Side-chain replacements in a minibinder against a beta-lactamase hydrolase-like protein

The target is the beta-lactamase hydrolase-like protein phosphatase-like domain-containing protein from Alphaproteobacteria.

Target sequence: MTDFRRVTDDLSVSPQIRVEDVEEAARQGFRTIINNRPDGETPDQPPSREIEAAAQAAGLAYFHIPVTGGPTPQQVETTGKVLADAARPVLAFCRSGTRSIVTWSLCQAASGARPRDELVELGRQAGYDLSGVLGG

Starting binder sequence: SEEIIEEFKKQLNKFLTVPHEGKEEPMKKLEKILENYELSDKDLEKIVEVAEGVEDEFLRDFFIRTLKKYKKGKISKKELIEKWVDVLKVIANL

The predicted pose of the binder on its target:
């Protein structure tokens, strides 16, 4: 039922999750949820506050770091700080997972944690083409 | 041509302002302009000038940086166009 896509041992990404998917994330061992989707993109979208309540009830940390287009340098910096301190593994989501994995990959590239060609390969294995954003 | 650059500007602004469900049409038009017309170096510069006017800082910076690489001979025109189409496709799928 859930579509959690493993990127590394520490990070998975997902399309929009439902409120009920939070318990499954907890059962699978996730400790932190990052929501990269602004509220109100579609009428049927669960509000961030409802997912946050479910995360709290399940004992997971929750961060809402909305990204509307390509992530800004400030969003990359903020995400990097959250990821550095977050309990792992982390589940990050947006509409399709793309903003989540793009933002994470830019954090990795900026810190030098992984080379860009490794990030492109990790993205491909998870079902995302990052060459357009990492090839620049 | 001036007409193609104005059409690019129109479609880029539409692409960036409409919700996800509306992005497919302007994306296809942007892709057609970038891939199917023979764009001169002046046209590429004008396209980046259009991109400099958008609010999306990531996209603006991406177009500027990649044009600089092209002008320094670090990538071909074909590679530049591919990078521009690819980044727009990523934005379309967010």
């Amino acid at each position: 039922m859930t579509d959690f896509r493993r990127v590394t041992d520490d990070l998975s990404v997902s399309p929009q999750i439902r409120v009920e998917d939070v318990e499954e994330a907890a059962r699978q061992g996730f400790r932190t949820i990052i929501n990269n989707r602004p509220d109100g993109e579609t009428p049927d979208q669960p509000p961030s506050r409802e997912i946050e309540a479910a995360a709290q009830a399940a004992g997971l940390a929750y961060f809402h770091i909305p990204v509307t287009g390509g992530p800004t340098p400030q969003q990359v910096e903020t995400t990097g700080k959250v990821l550095a301190d977050a309990a792992r593994p982390v589940l990050a989501f947006c509409r399709s997972g793309t903003r989540s994995i793009v933002t994470w990959s830019l954090c990795q590239a900026a810190s030098g944690a992984r080379p860009r060609d490794e990030l492109v390969e990790l993205g491909r294995q998870a079902g995302y083409d990052l060459s357009g954003v990492l090839g620049g | 041509s001036e007409e193609i650059i104005e059409e690019f500007k129109k479609q880029l602004n539409k692409f960036l302002t409409v919700p996800h469900e509306g992005k497919e049409e302007p994306m296809k038009k942007l892709e057609k302009i970038l891939e199917n017309y023979e764009l001169s170096d002046k046209d590429l510069e004008k396209i980046v000038e259009v991109a400099e006017g958008v609010e999306d800082e990531f996209l603006r910076d991406f177009f500027i940086r990649t044009l600089k690489k092209y002008k320094k001979g670090k990538i071909s025109k074909k590679e530049l166009i591919e990078k521009w189409v690819d980044v727009l496709k990523v934005i379309a799928n967010l």

All structures and binding effects described here are computed predictions, and none has been measured.

1. The mutant D86M+V90Y+L94Y scores far below the starting design, which remains the current lead. In that design, binder Val90 in helix 5 rests against target Val133, the C-terminal Leu94 lies against target Gly69, Thr98 and Arg99, and Asp86 only grazes target Ser131 and Gly132. The mutant has no reliably placed complex. Tyrosine rings may be too bulky where aliphatic side chains already meet the target, but the three replacements cannot be judged separately.

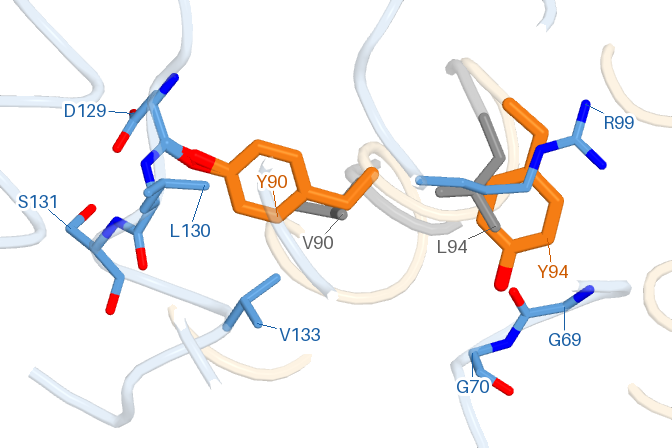
L94Y and V90Y near target Gly69, Arg99 and Val133, with old side chains in gray, new ones in orange and target residues in blue. Only one of the repeated predictions is pictured each time, with dashes for its possible hydrogen bonds; the description keeps to bonds found in a majority of the models.

2. With L94M, predicted binding is greatly improved. Binder Met94 keeps the leucine's contacts with target Gly69, Thr98 and Arg99, extends to Gly70 and Val102, and forms backbone hydrogen bonds with Arg95 and Arg99. Binder Val90 also gains contact with target Gly132. Methionine is hydrophobic like leucine but unbranched and more flexible, which probably lets the end of the chain settle more closely between the target's glycine loop and the neighboring helix. This mutant becomes the current lead.

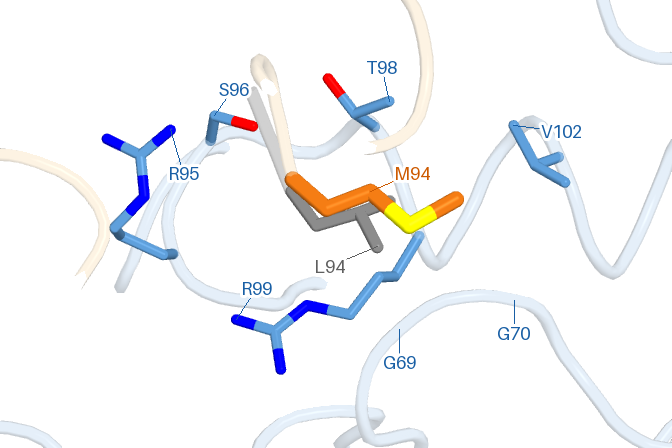
L94M among target Gly69, Gly70, Arg95, Thr98, Arg99 and Val102.

3. V90L+N93Q+M94L is far inferior to the current lead by the score. It alters binder Val90, which sits against target Gly132 and Val133, along with Asn93, which makes backbone hydrogen bonds with target Arg95, Ser96 and Thr98. The model no longer places the binder with confidence. Undoing the favorable methionine replacement is a plausible contributor, although the effects at positions 90 and 93 are unresolved.

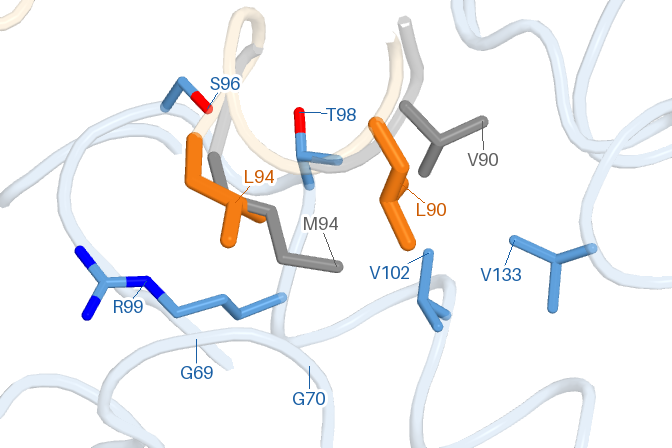
M94L and V90L beside target Gly69, Thr98, Arg99, Val102 and Val133.

4. Predicted binding is sharply reduced by F58M. In the current lead, Phe58 of binder helix 4 touches both target Gly70 and Val133, spanning a loop and a helix. With methionine there, no dependable binding arrangement emerges. Both residues are hydrophobic, so the result suggests that shape matters: a broad, rigid ring may cover this surface better than a slender chain.

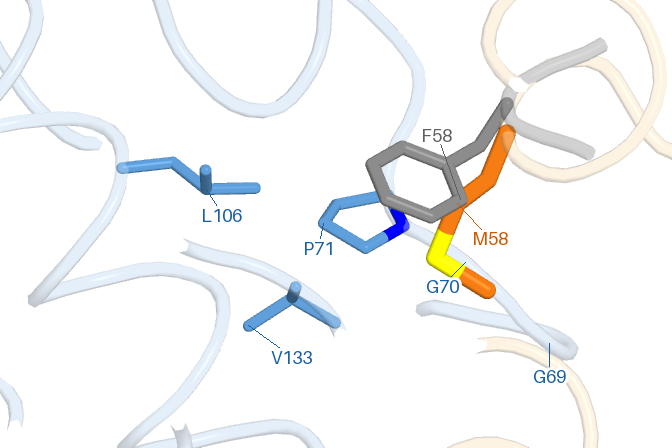
F58M, overlaid on the earlier design's pose, near target Gly70, Leu106 and Val133.

5. The D56Y mutant scores far below the current lead. Asp56, in a binder loop, hydrogen bonds to the backbone of target Gly70. Glycine has no side chain to shield its backbone, making it an accessible partner for a compact polar group. The tyrosine mutant's position on the target is uncertain, so the cause can only be inferred: the large ring may forfeit this bond or disturb the binder loop.

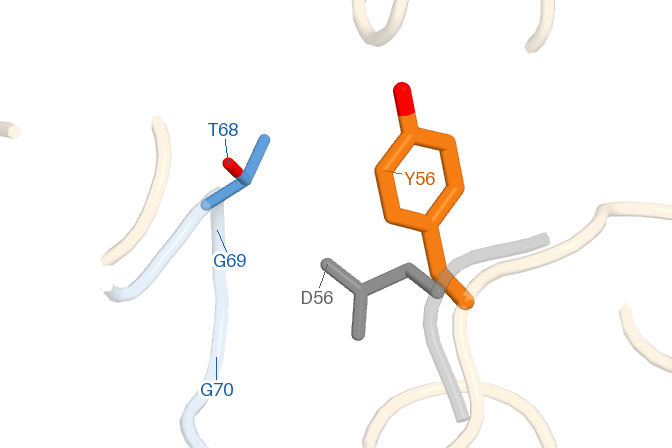
D56Y, overlaid on the earlier design's pose, beside target Thr68, Gly69 and Gly70.

6. E57A leaves predicted binding essentially unchanged. Glu57 in binder helix 4 only brushes target Thr72 and Pro73, and alanine makes no consistent contact. Binder Val90 also slips away from target Gly132, at little apparent cost. The glutamate seems peripheral in this design, and the current lead is kept.

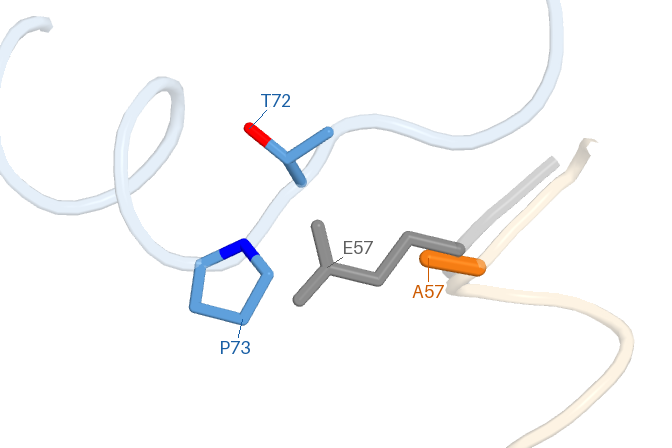
E57A next to target Thr72 and Pro73.

7. For V87Y+N93Y+M94L, predicted binding is greatly reduced. Val87 in binder helix 5 lies at the edge of contact with target Gly132 and Val133, while Asn93 and Met94 hold the binder's terminus against target Arg95, Thr98 and Arg99. The mutant yields no trustworthy complex. Added aromatic bulk and the loss of methionine could each contribute.

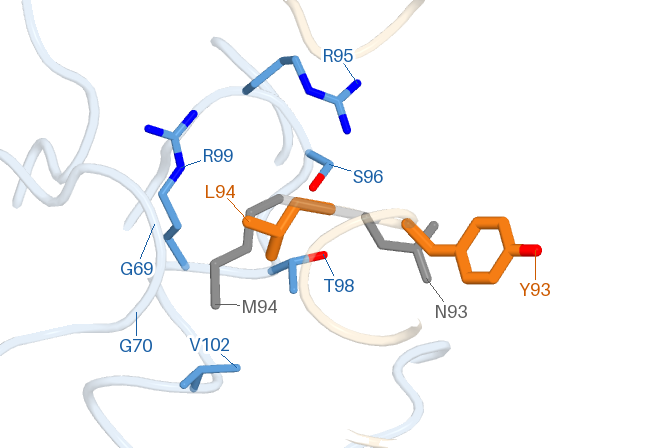
M94L and N93Y, overlaid on the earlier design's pose, near target Gly69, Arg95, Ser96, Thr98 and Arg99.

8. I64V+I91Y+N93Q is far superior to the current lead by the score. Binder Ile91 in helix 5 makes no lasting contact, whereas Tyr91 lies against target Gly69 and hydrogen bonds to the backbone of Gly70. Tyrosine suits such a loop because it offers a flat ring together with a polar hydroxyl. Binder Gln93 preserves the backbone bonds with target Arg95, Ser96 and Thr98 and now also packs against Thr98. Position 64 in binder helix 4 makes no steady contact with either side chain, and Met94 gives up target Gly70 and Val102. The new interactions at 91 and 93 offer a likely explanation, but no replacement is tested alone. All three join Met94 in the new current lead.

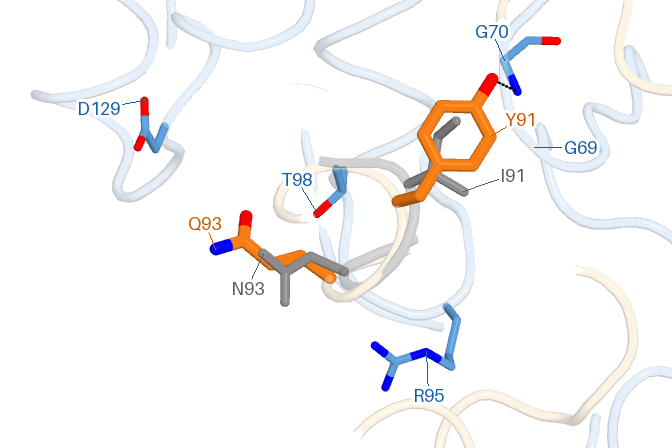
N93Q and I91Y with target Gly69, Gly70, Arg95 and Thr98.

9. H20E scores below the current lead. His20 in binder helix 2 lies against target Arg95 and hydrogen bonds to it. Glutamate stays in contact and forms a salt bridge, while binder Glu57 loses touch with target Pro73. The contacts do not readily explain the decline. One possibility is that the ion pair fails to repay the cost of stripping water from its charged groups.

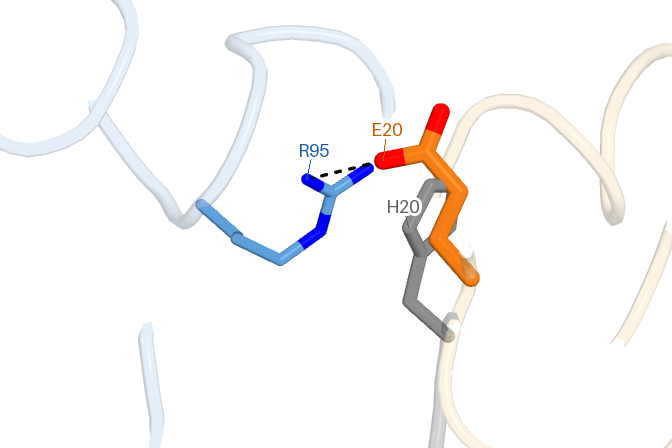
H20E beside target Arg95.

10. With K69H, predicted binding is about the same. Lys69 in binder helix 4 hydrogen bonds to the backbone of Gly136, the last residue of the target sequence, which the shorter histidine scarcely reaches. A bond to a chain end, probably mobile and exposed to water, appears to add little. The current lead retains lysine.

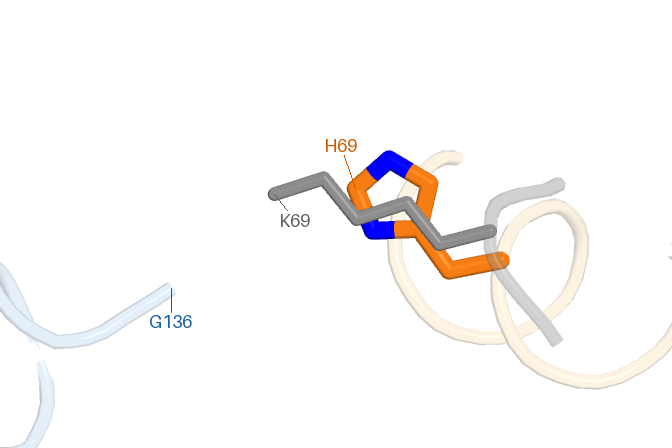
K69H near target Gly136.

11. V87A is far inferior by the score. In the current lead, binder Val87 sits firmly against target Gly132, but alanine makes only glancing contact. Binder Tyr91 gains packing against target Gly70, which does not compensate. Removing valine's methyl groups probably leaves a gap over the glycine, which has no side chain of its own to fill it.

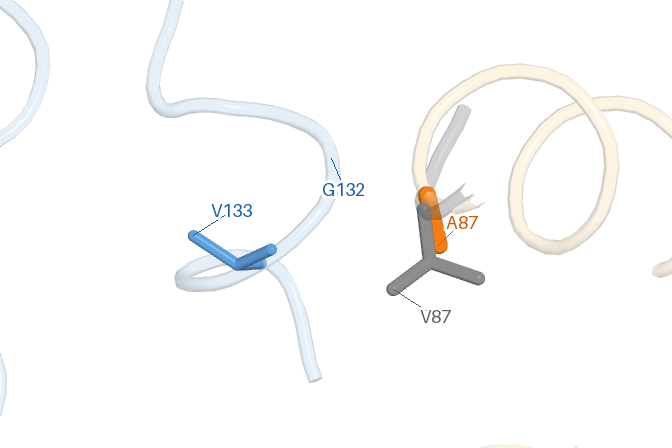
V87A beside target Gly132 and Val133.

12. V87Y also reduces predicted binding greatly. The tyrosine contacts target Val133 instead of Gly132. Binder Met94 regains target Gly70 and Val102, but Tyr91 loses its hydrogen bond to the Gly70 backbone, suggesting that the ring shifts how helix 5 sits. Since both a smaller and a larger residue fare poorly, position 87 seems to need a close match in size. Valine stays in the current lead.

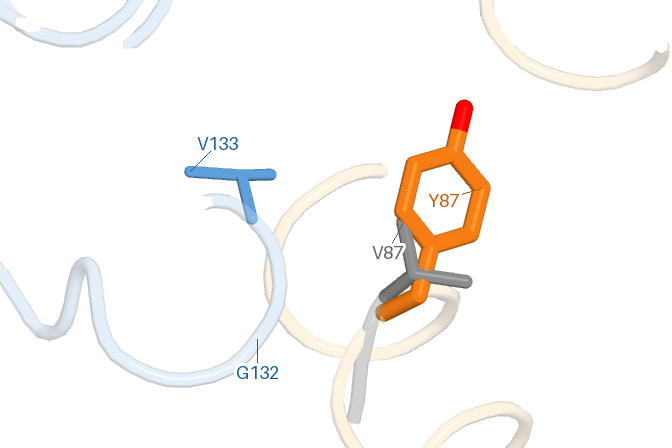
V87Y beside target Gly132 and Val133.

13. The mutant F58P+F62E+Q93E scores far below the current lead. There, binder Phe58 reaches target Gly70, Leu106 and Val133. Proline contacts Gly70 and Pro71 but abandons the two hydrophobic helix residues, and it may also distort binder helix 4. Binder Glu62, like Phe62, only skims the region around target Gly132 and Val133. Glu93 keeps the backbone bonds but no longer packs against target Thr98, and Tyr91 trades its hydrogen bond to Gly70 for simple packing. Losing the ring at 58 is a likely cause given mutant 4, though the other replacements may share responsibility.

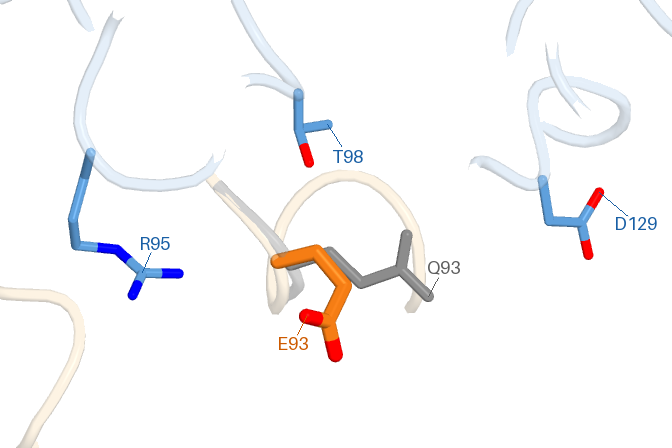
Q93E near target Arg95, Thr98 and Asp129.

14. Predicted binding is reduced with V90E, despite a broader interface. Like valine, binder Glu90 touches target Gly132 and Val133, and it also hydrogen bonds to their backbones and reaches Asp129 and Leu130. Binder Phe62 and Val87 gain contacts as well. However, the new carboxylate lies close to that of target Asp129. Repulsion between them, and partial burial of a charge, probably outweigh the additions, so the current lead stands.

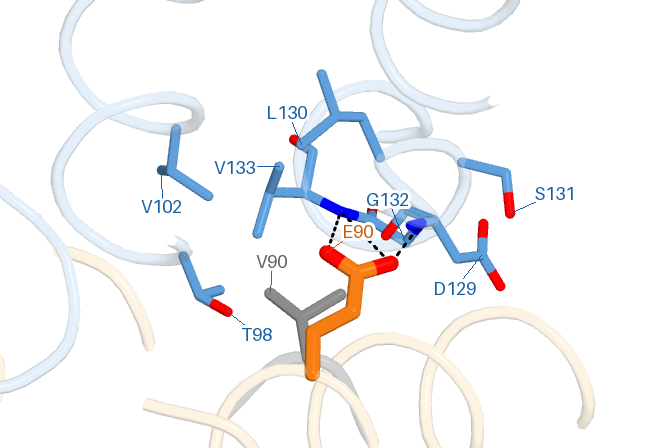
V90E among target Asp129, Leu130, Gly132 and Val133.

15. D56E+K83R+V87I is far inferior to the current lead by the score, although each replacement is chemically conservative. Binder Glu56 keeps the hydrogen bond to the backbone of target Gly70. Arg83 in binder helix 5 loses the lysine's bond to the backbone of target Gly135, and Ile87 contacts Val133 in place of Gly132. Binder Phe58 also separates from target Leu106 and Val133, and Glu57 from Pro73. The larger side chains may together push helix 4 out of position. The change at 87 resembles that in mutant 12, but its share of the loss is unknown.

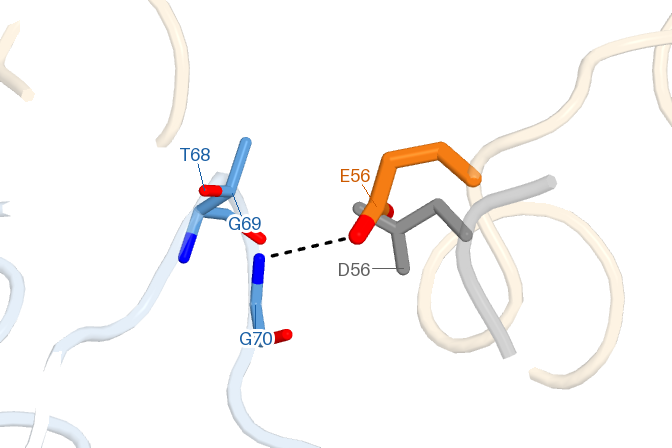
D56E beside target Thr68, Gly69 and Gly70.

16. H20Q scores about level with the current lead and is not adopted. Binder Gln20 still lies against target Arg95 but lacks the histidine's hydrogen bond, while Met94 gains a backbone bond with target Ser96. The histidine's bond therefore looks dispensable. Comparison with mutant 9 suggests that the trouble with glutamate is its charge, since glutamine has nearly the same shape.

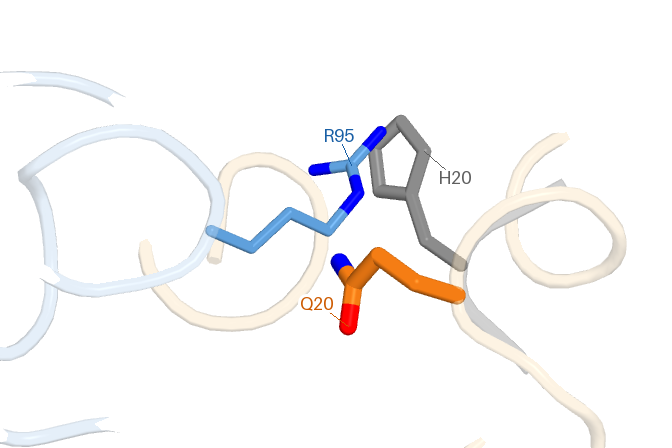
H20Q beside target Arg95.

The best design overall is mutant 8, which carries I64V+I91Y+N93Q+L94M. It scores far above the starting design, and its interface is predicted with confidence.

Final binder sequence: SEEIIEEFKKQLNKFLTVPHEGKEEPMKKLEKILENYELSDKDLEKIVEVAEGVEDEFLRDFFVRTLKKYKKGKISKKELIEKWVDVLKVYAQM

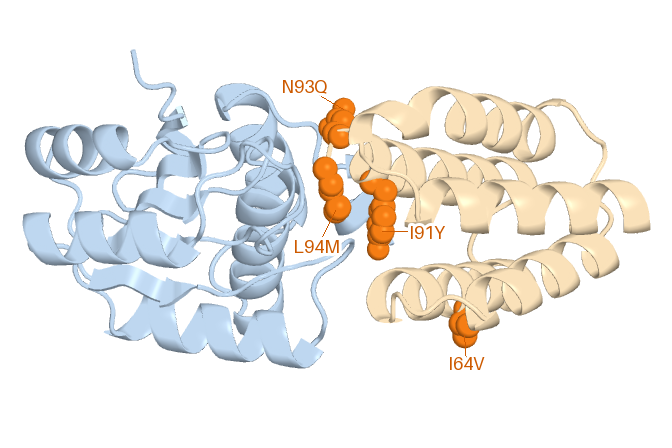
The final complex, with the target in pale blue, the binder in pale orange and the side chains that differ from the start as orange spheres.

The predictions favor a binder that fits closely against this target's glycine-rich surface. At the target's Gly69–Gly70 loop, they favor a short hydrogen-bonding side chain at binder position 56 and an aromatic ring at 58 that also reaches target Leu106 and Val133. Target Gly132 and Val133 are best met by compact valines at binder positions 87 and 90. At the binder's terminus, flexible Met94 is preferred to leucine against target Thr98 and Arg99, with backbone hydrogen bonds from positions 93 and 94 tying it to the segment around Arg95. Binder Tyr91 and Gln93 add contacts with the glycine loop and Thr98, though they are supported only as a group with Val64.

Binder positions 57 and 69 appear tolerant, and position 20 accepts neutral histidine or glutamine. The predictions disfavor glutamate at 20, a negative charge at 90 beside target Asp129, tyrosine at 56, loss of the ring at 58, and either shrinking or enlarging the side chain at 87.